# Refining a nanobody against a PqqD family protein

The target is a PqqD family protein from Dyadobacter sediminis.

Target sequence: MTTYSLKKQDLVHSTFGETSLWMIKENGHIVELNESAQFIIDLLSQQNQTADSILAAVCAEYDVAASECQSDVTQTIDDLVMAGLLDVC

Starting nanobody, numbered sequentially along the chain: QVQLQESGGGLVQAGGSLRLSCAASGNTRNIDSMGWYRQAPGKEREFVAGIEDGDPDYADSVKGRFTISRDNAKNTVYLQMNSLKPEDTAVYYCAADWSSRNVSYWGQGTQVTVSS

Co-folded model of the target and the binder:
């Protein structure tokens, strides 16, 4: 079963107004997240998650059925991994 | 993860030209668009030019003077800056956006200084 973890020790988080910015310590690059991507990061800041547990939390938060948001959640998780914010276990 | 490498900045006299480059490497699949923003001292970062699916877009302040292009084989975007003005002085940042714009990735920037 695949789990995801936030690479906390590799990142610096800053909130500027409504914008959430994450700096990658290694290269100083900045990642800017939209609201839903930041919600997923907030879940992972509390504990490691599976894709299924992330989907369940998103569906509950936004009061939508899993069939309506599964592909978007899956894509967002992949984007966060590719940007270097998440480890895959 | 993605790496963005900006280059081409420098000092130039007003009326001159510079060409900026931004090469993306690493986990570059599904990058939808790339572009340039700039930030002058004491000002907010502003959009300069972007290219998505071969379609360029420009801020009004640079239309006719700046041209964005992309080399698809190299995952590299270029910003040709002509007729430079002192007002163009800023740090220029390359940005890459993934599908649905959930995540935006920003380089470290390159300084452009236009002397009068």
């Amino acid at each position: 079963m695949t789990t995801y973890s936030l690479k906390k020790q590799d990142l610096v988080h800053s909130t500027f107004g409504e914008t959430s910015l994450w700096m990658i310590k290694e290269n100083g690059h900045i990642v800017e997240l939209n609201e839903s991507a930041q919600f997923i990061i907030d879940l992972l800041s509390q504990q490691n998650q599976t894709a299924d547990s992330i989907l369940a939390a998103v569906c509950a938060e936004y009061d939508v059925a899993a069939s309506e948001c599964q592909s978007d959640v899956t894509q967002t998780i992949d984007d966060l991994v590719m940007a270097g914010l998440l480890d895959v276990c | 993860q993605v790496q963005l490498q900006e280059s081409g900045g420098g000092l130039v006299q007003a009326g001159g030209s510079l060409r900026l480059s931004c090469a993306a490497s690493g986990n570059t699949r599904n990058i939808d668009s790339m572009g340039w923003y700039r930030q002058a001292p004491g000002k907010e970062r502003e959009f300069v030019a972007g290219i998505e699916d071969g379609d360029p877009d420009y801020a009004d302040s640079v239309k006719g003077r700046f041209t964005i292009s992309r080399d698809n084989a190299k995952n590299t975007v270029y910003l040709q800056m002509n007729s430079l003005k002192p007002e163009d002085t800023a740090v220029y940042y390359c940005a890459a956006d993934w599908s649905s714009r959930n995540v935006s990735y920003w380089g470290q920037g390159t300084q452009v200084t236009v002397s009068s």

All structures and binding changes here are computed predictions, not measurements.

## Step 1: W98F

The binder's W98, in CDR3, rests against the target's helical residues D79 and M82. What does a smaller aromatic side chain do here?

Result: Predicted binding is much stronger, and this design becomes the running best. F98 keeps both contacts and also reaches target A83. New hydrogen bonds join binder V2 to target M82 through their backbones, binder N30 to target D79, and binder Y105 to target H29. The compact ring probably lets its neighbours settle closer to the target.

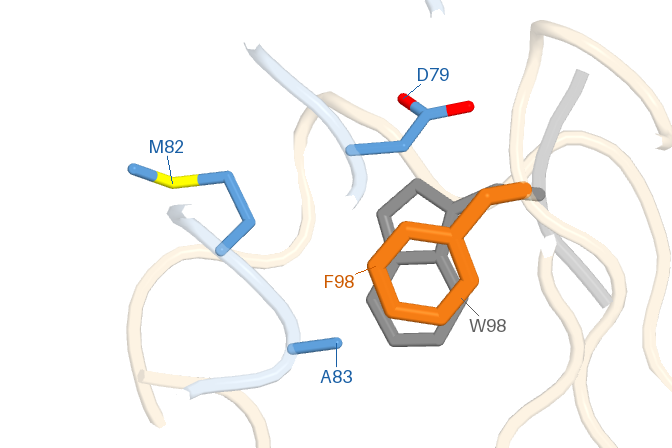
W98F beside target D79, M82 and A83, with the old side chain gray, the new one orange and target residues blue. In every panel, a dashed line is a polar contact in that particular model; a bond that most other predictions lack is treated as absent in the text.

## Step 2: S100I

The binder's S100, also in CDR3, sits against target Q75 and T76 and hydrogen-bonds to target D79 through both backbone and side chain. How does a branched, hydrophobic isoleucine compare?

Result: The variant ranks far lower. I100 touches only target D72, and binder N30 loses contact with target M82. Isoleucine has no hydroxyl to offer D79, and its bulk may push the loop out of place.

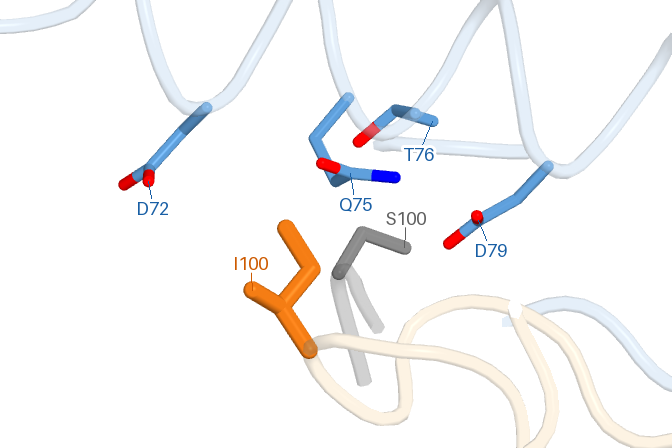
S100I with target D72, Q75, T76 and D79.

## Step 3: D32A, S99L and N102D

The binder's D32, in CDR1, has no steady target contact. In CDR3, S99 touches target Q75 and bonds to D79 through its backbone, while N102 hydrogen-bonds to target N34, D72 and T76. What happens when all three change?

Result: Predicted binding is improved, and all three swaps enter the running best. A32 stays clear of the target, and L99 keeps serine's contacts. D102 retains the bonds to N34 and T76, gives up D72 and now lies against T76. Leucine may cover Q75 better, and aspartate suits hydrogen-bond donors, but no swap can be credited separately.

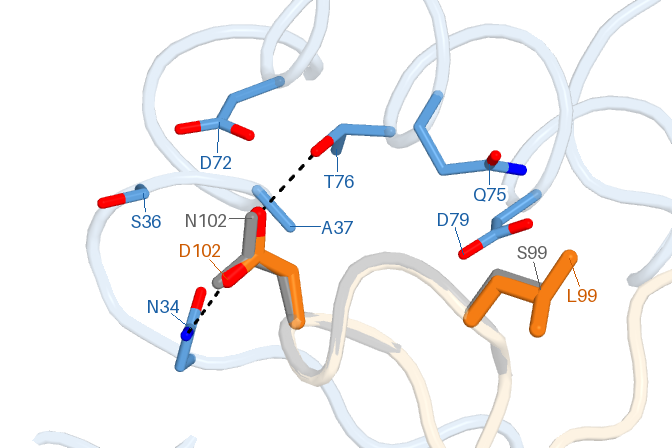
N102D and S99L with target N34, D72, Q75, T76 and D79.

## Step 4: R29Q, R101N and V103N

The binder's R29, in CDR1, forms a salt bridge with target D78. In CDR3, R101 grazes target N34, and V103 nestles against target L33, D79 and L80. What do neutral, polar amides do at these positions?

Result: Predicted binding is much weaker, and the nanobody has no reliable placement. Losing the salt bridge or putting an amide against two leucines could each be responsible.

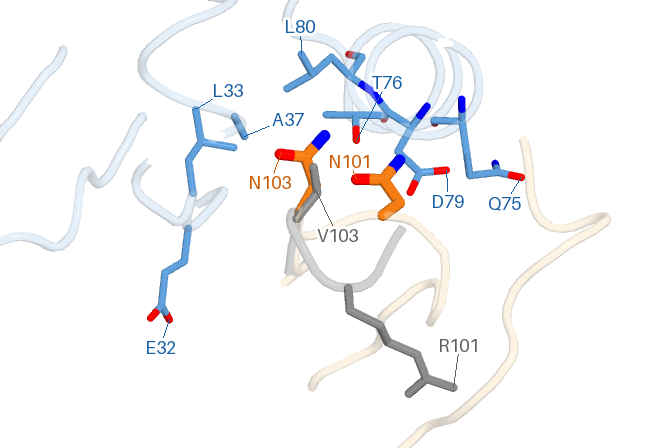
V103N and R101N laid onto the earlier design's pose, near target E32, L33, D79 and L80.

## Step 5: S104D

The binder's S104, in CDR3, shares a backbone hydrogen bond with E32 in a target strand. Does the side chain matter when the contact runs through the backbone?

Result: Predicted binding is sharply reduced, leaving the bound arrangement uncertain. Aspartate would bring negative charge close to the acidic E32, and repulsion may disturb the strand pairing.

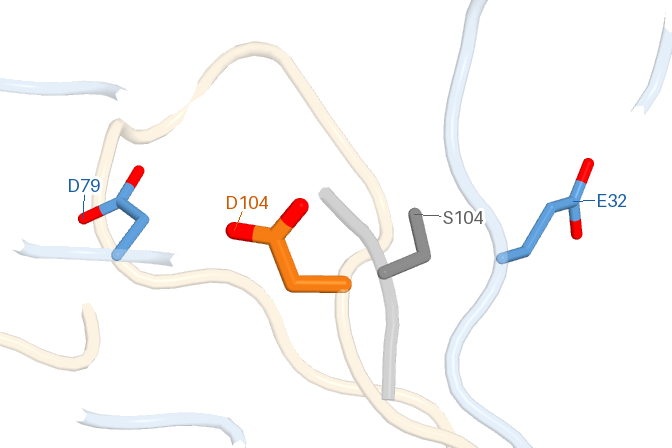
S104D laid onto the earlier design's pose, with target E32 and D79.

## Step 6: L99A, S100R and Y105S

The binder's L99 and S100 meet the target helix around Q75 and D79. Its Y105, at the end of CDR3, covers target I24, H29, V31 and A83 and hydrogen-bonds to H29. What follows from shrinking two side chains and enlarging the other?

Result: This design ranks far below the running best, with no dependable model of the complex. It sheds nonpolar surface and may crowd position 100, though these effects cannot be separated here.

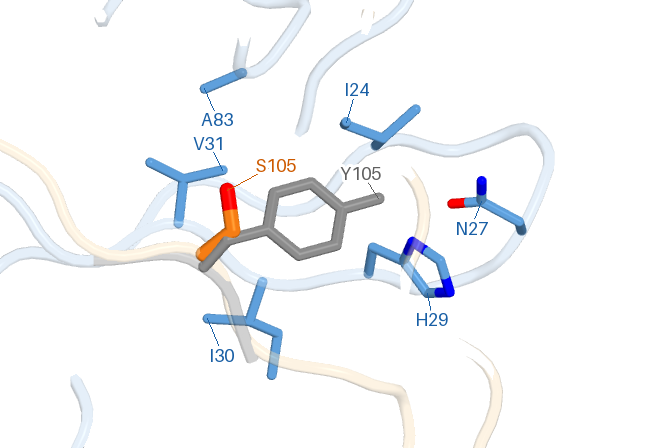
Y105S with target I24, H29, V31 and A83.

## Step 7: Y105V

Valine is nonpolar, but lacks the ring and hydroxyl with which the binder's Y105 meets target I24, H29, V31 and A83. How does it fare there?

Result: Predicted binding is essentially unchanged, and the running best keeps tyrosine. V105 touches only H29 and A83, while the backbone of binder L4 gains a hydrogen bond to target H29. That bond may offset the losses, or a modest nonpolar contact may be enough.

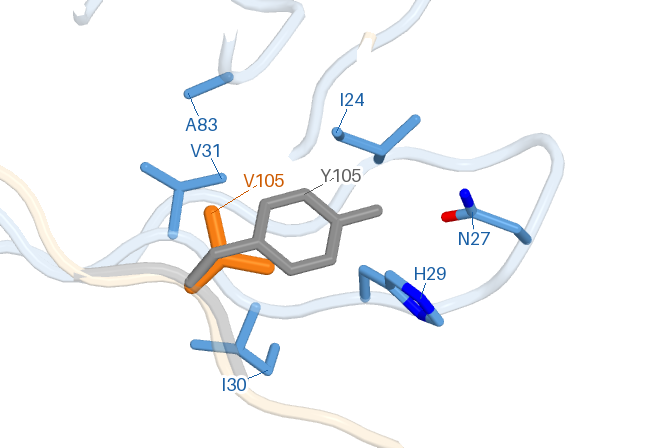
Y105V with target I24, H29, V31 and A83.

## Step 8: R29K, L99Y and S100R

The binder's R29 pairs with target D78, L99 leans on target Q75, and S100 bonds to target D79. How do lysine, tyrosine and arginine suit this acidic helix?

Result: Predicted binding falls a long way. K29 touches target M82 instead of bridging to D78, and Y99 only brushes D79. R100 forms a salt bridge with target D72, but binder D102 loosens its hold on target N34 and approaches the like-charged D79. The bulkier loop seems to shift into a poorer position.

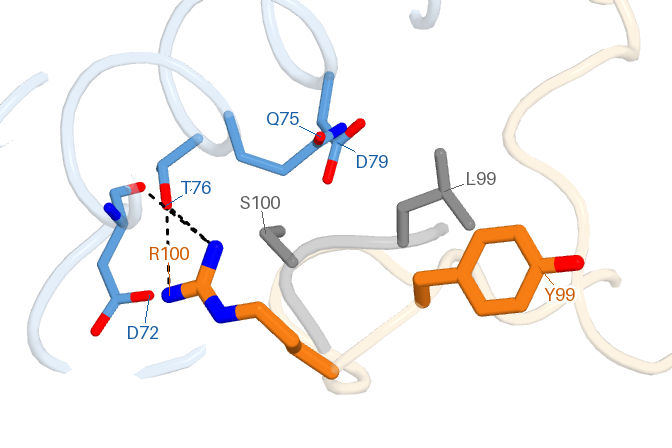
S100R and L99Y with target D72, Q75, T76 and D79.

## Step 9: S100R

The binder's S100 lies against target Q75 and T76 and bonds to D79. What does arginine do as the only swap?

Result: The design ranks much lower. R100 makes a salt bridge with target D72 and a hydrogen bond to T76, but the bonds to D79 vanish. Binder L99 loses its contacts, binder F98 leaves target M82, and binder D102 again nears target D79. The new charge pair apparently cannot repay the disruption around it.

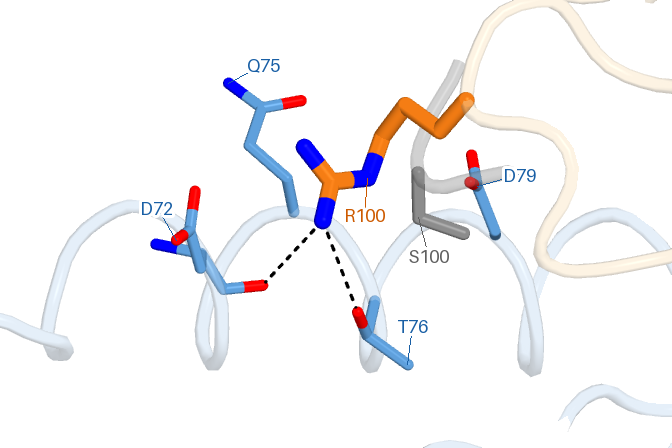
S100R with target D72, Q75, T76 and D79.

## Step 10: N27R, S104A and Y105S

The binder's N27, in CDR1, touches target M82, S104 pairs with the backbone of target E32, and Y105 covers the patch around target V31. What comes of a longer CDR1 side chain and two smaller ones in CDR3?

Result: Predicted binding is far weaker, and no convincing complex emerges. Serine at 105 lacks the nonpolar surface that tyrosine and valine share, but either other swap could also contribute.

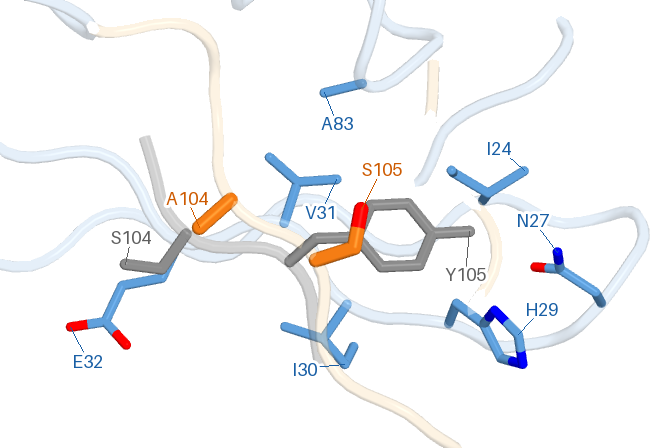
Y105S and S104A laid onto the earlier design's pose, near target I24, H29, V31 and E32.

## Step 11: N27V, L99H and V103Y

The binder's N27 contacts target M82, L99 contacts target Q75, and V103 sits among target L33, D79 and L80. How does the interface respond to a valine and two rings?

Result: The variant ranks far lower and cannot be placed with confidence. Tyrosine may be too large for valine's site between strand and helix, although it is not tested alone.

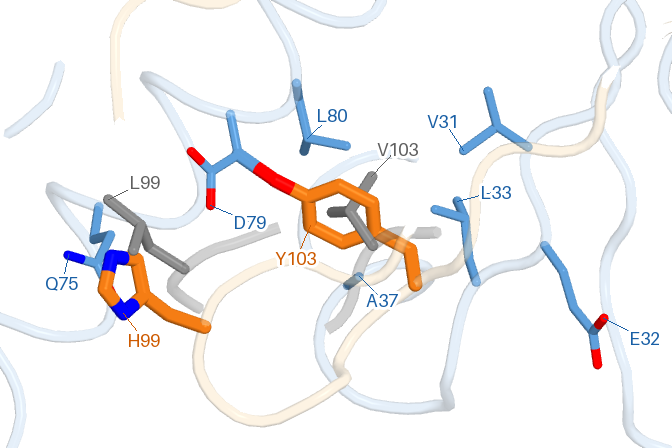
V103Y and L99H with target L33, Q75, D79 and L80.

## Step 12: N30Y, F98W and D102S

The binder's N30, in CDR1, hydrogen-bonds to target D78 and D79 and touches M82. F98 rests on target D79, M82 and A83, and D102 bonds to target N34 and T76. What do two larger aromatics and a serine bring?

Result: Predicted binding is greatly reduced, with no trustworthy binding position. The larger rings may crowd the area around M82, and serine may not reach aspartate's partners.

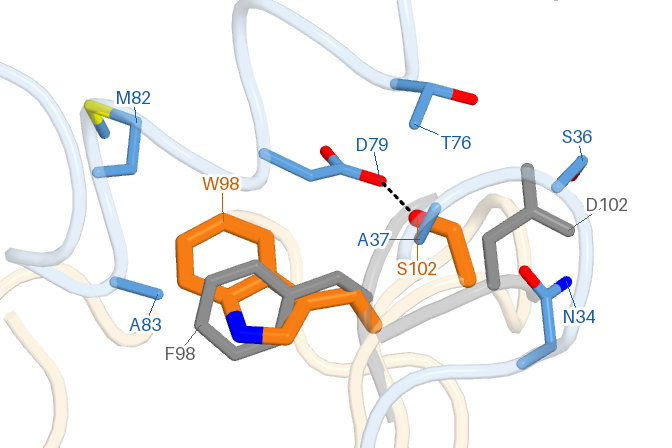
D102S and F98W with target N34, T76, D79, M82 and A83.

## Step 13: D102E, V103A and Y105R

The binder's D102 bonds to target N34 and T76, V103 contacts target L33 and L80, and Y105 lies over target I24 and V31. What happens with a longer acid, an alanine and an arginine?

Result: This combination ranks well below the running best, and its placement is unresolved. Thinner nonpolar contact and altered hydrogen-bond geometry are both plausible causes.

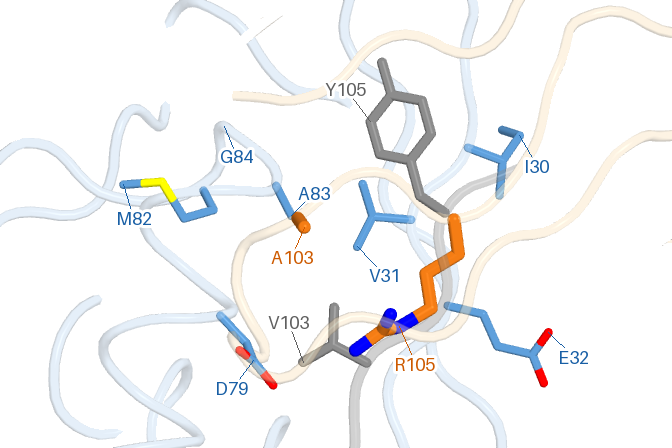
Y105R and V103A laid onto the earlier design's pose, near target V31, E32, D79 and A83.

## Step 14: S100T

The binder's S100 offers its hydroxyl to target D79, beside Q75 and T76. Threonine keeps that hydroxyl and adds a methyl group. Does the difference matter?

Result: Predicted binding is much weaker, even though T100 keeps all of serine's contacts. Binder L99 loses its backbone bond to target D79, while binder D102 stops packing against target T76 and gains a bond to target S36. The methyl may strain the loop, but these small shifts do not fully explain so large a drop.

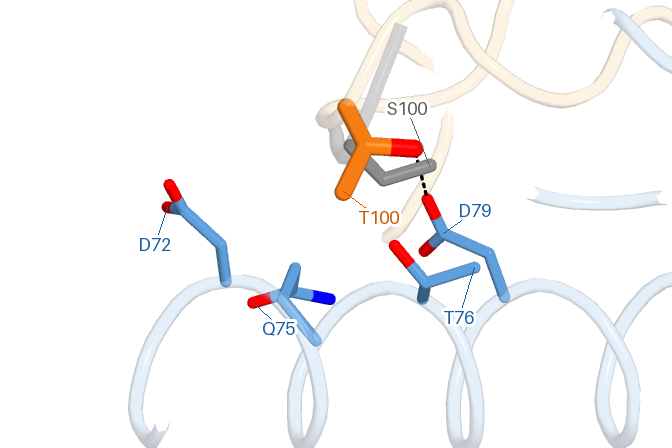
S100T with target D72, Q75, T76 and D79.

## Step 15: S100H

Histidine can donate a hydrogen bond, as the binder's S100 does to target D79, but from a ring. How does it compare?

Result: It ranks far lower. H100 touches only target Q75, and the binder's L99, F98 and D102 suffer the same disturbances as with arginine alone. Every larger residue tried here fares poorly, suggesting that space is tight.

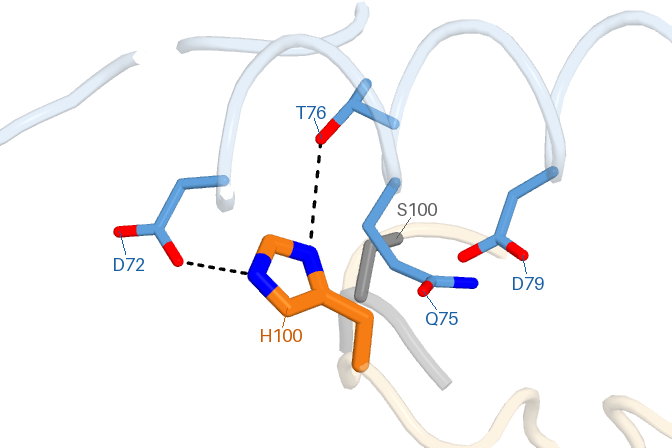
S100H with target D72, Q75, T76 and D79.

## Step 16: F98H

The binder's F98 lies on target D79, M82 and A83. What does a smaller, more polar ring do there?

Result: Predicted binding drops steeply, and the complex is no longer modelled with confidence. The nonpolar M82 and A83 probably suit a hydrophobic ring better than histidine.

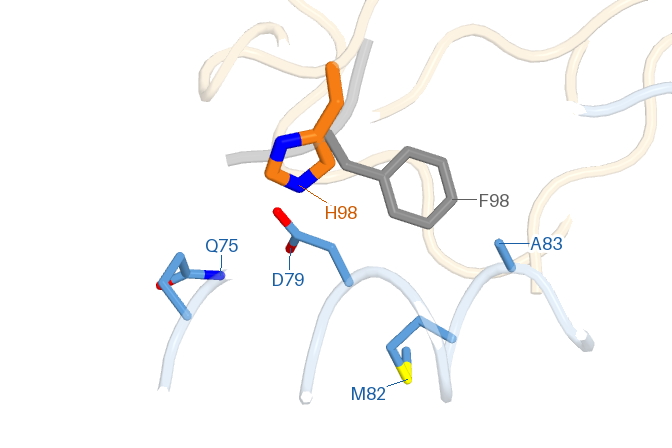
F98H with target Q75, D79, M82 and A83.

## Step 17: V103A

The binder's V103 fits against target L33, D79 and L80. What is the effect of trimming it to alanine, with nothing else changed?

Result: Predicted binding is reduced, though less severely than in step 13. A103 only skims target V31, E32, L33 and L80, and binder F98 loses target M82. Binder Y105 gains a hydrogen bond to target N27, but alanine probably leaves its own site underfilled.

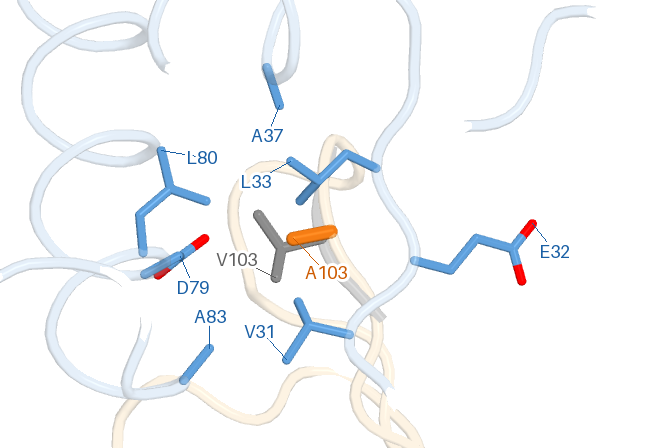
V103A with target V31, E32, L33, D79 and L80.

## Step 18: F98L, L99E and S100A

The binder's F98, L99 and S100 run along the target helix, each contacting D79. How do leucine, glutamate and alanine serve in this stretch?

Result: The design ranks much lower, without a credible bound arrangement. It removes a ring and a hydroxyl and adds negative charge near D79, any of which might contribute.

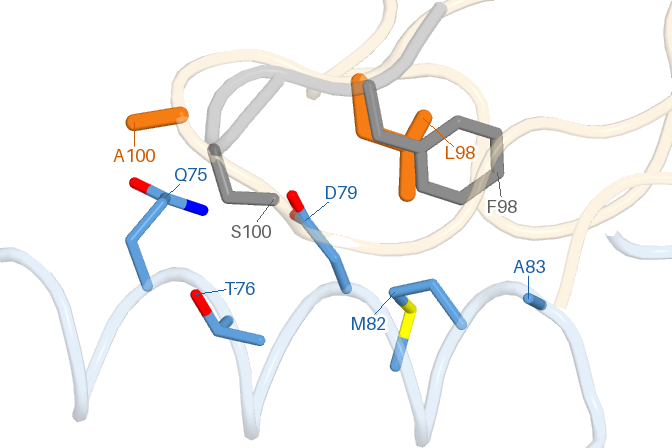
S100A and F98L laid onto the earlier design's pose, near target Q75, T76, D79, M82 and A83.

## Step 19: F98W

The binder's F98 contacts target D79, M82 and A83. How does the original tryptophan fare alongside the swaps from step 3?

Result: Predicted binding is far weaker. W98 touches D79 and A83 but misses M82. Binder V103 loses target D79, and binder Y105 loses its bond to target H29, although binder L4 gains one. As in step 1, the larger ring seems to hinder its neighbours.

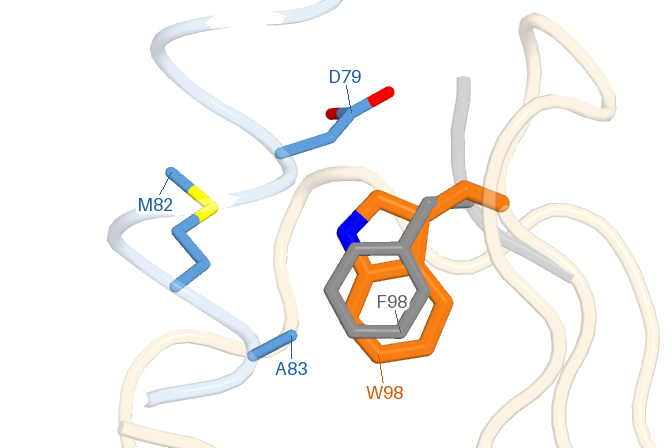
F98W with target D79, M82 and A83.

## The final design

The overall best comes from step 3 and carries D32A, W98F, S99L and N102D. It ranks far above the starting nanobody, with a confidently predicted interface.

Final sequence: QVQLQESGGGLVQAGGSLRLSCAASGNTRNIASMGWYRQAPGKEREFVAGIEDGDPDYADSVKGRFTISRDNAKNTVYLQMNSLKPEDTAVYYCAADFLSRDVSYWGQGTQVTVSS

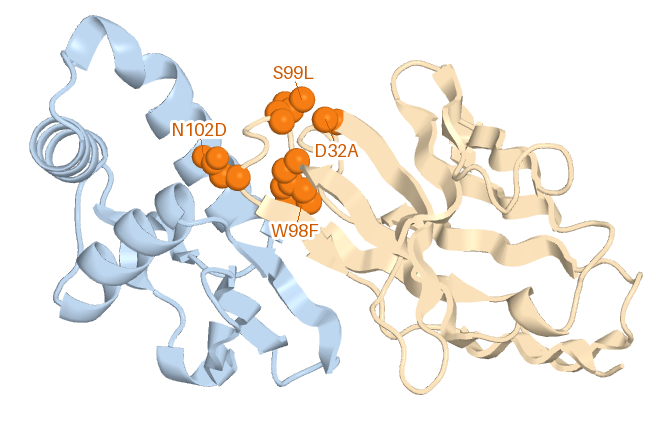
The final complex, with the target pale blue, the binder pale orange and side chains that differ from the start as orange spheres.

## What this target wants

The predictions favor a CDR3 that spans the target helix from Q75 to A83 and pairs with the strand around I30 and E32. The clearest preferences in the binder are phenylalanine at 98 against target M82 and A83, serine at 100 bonding to target D79, and valine at 103 against target L33 and L80. Serine suits 104, while 105 accepts tyrosine or valine.

Binder L99 and D102 are favored only as part of a group with A32. The final model also has binder R29 and N30 engaging target D78 and D79, and W106 pairing with target I30, but none is tested alone.

The predictions argue against tryptophan or histidine at binder position 98, anything larger than serine at 100, alanine at 103, and aspartate at 104. They favor preserving the loop's close fit around target D79 over reaching for a new salt bridge with target D72.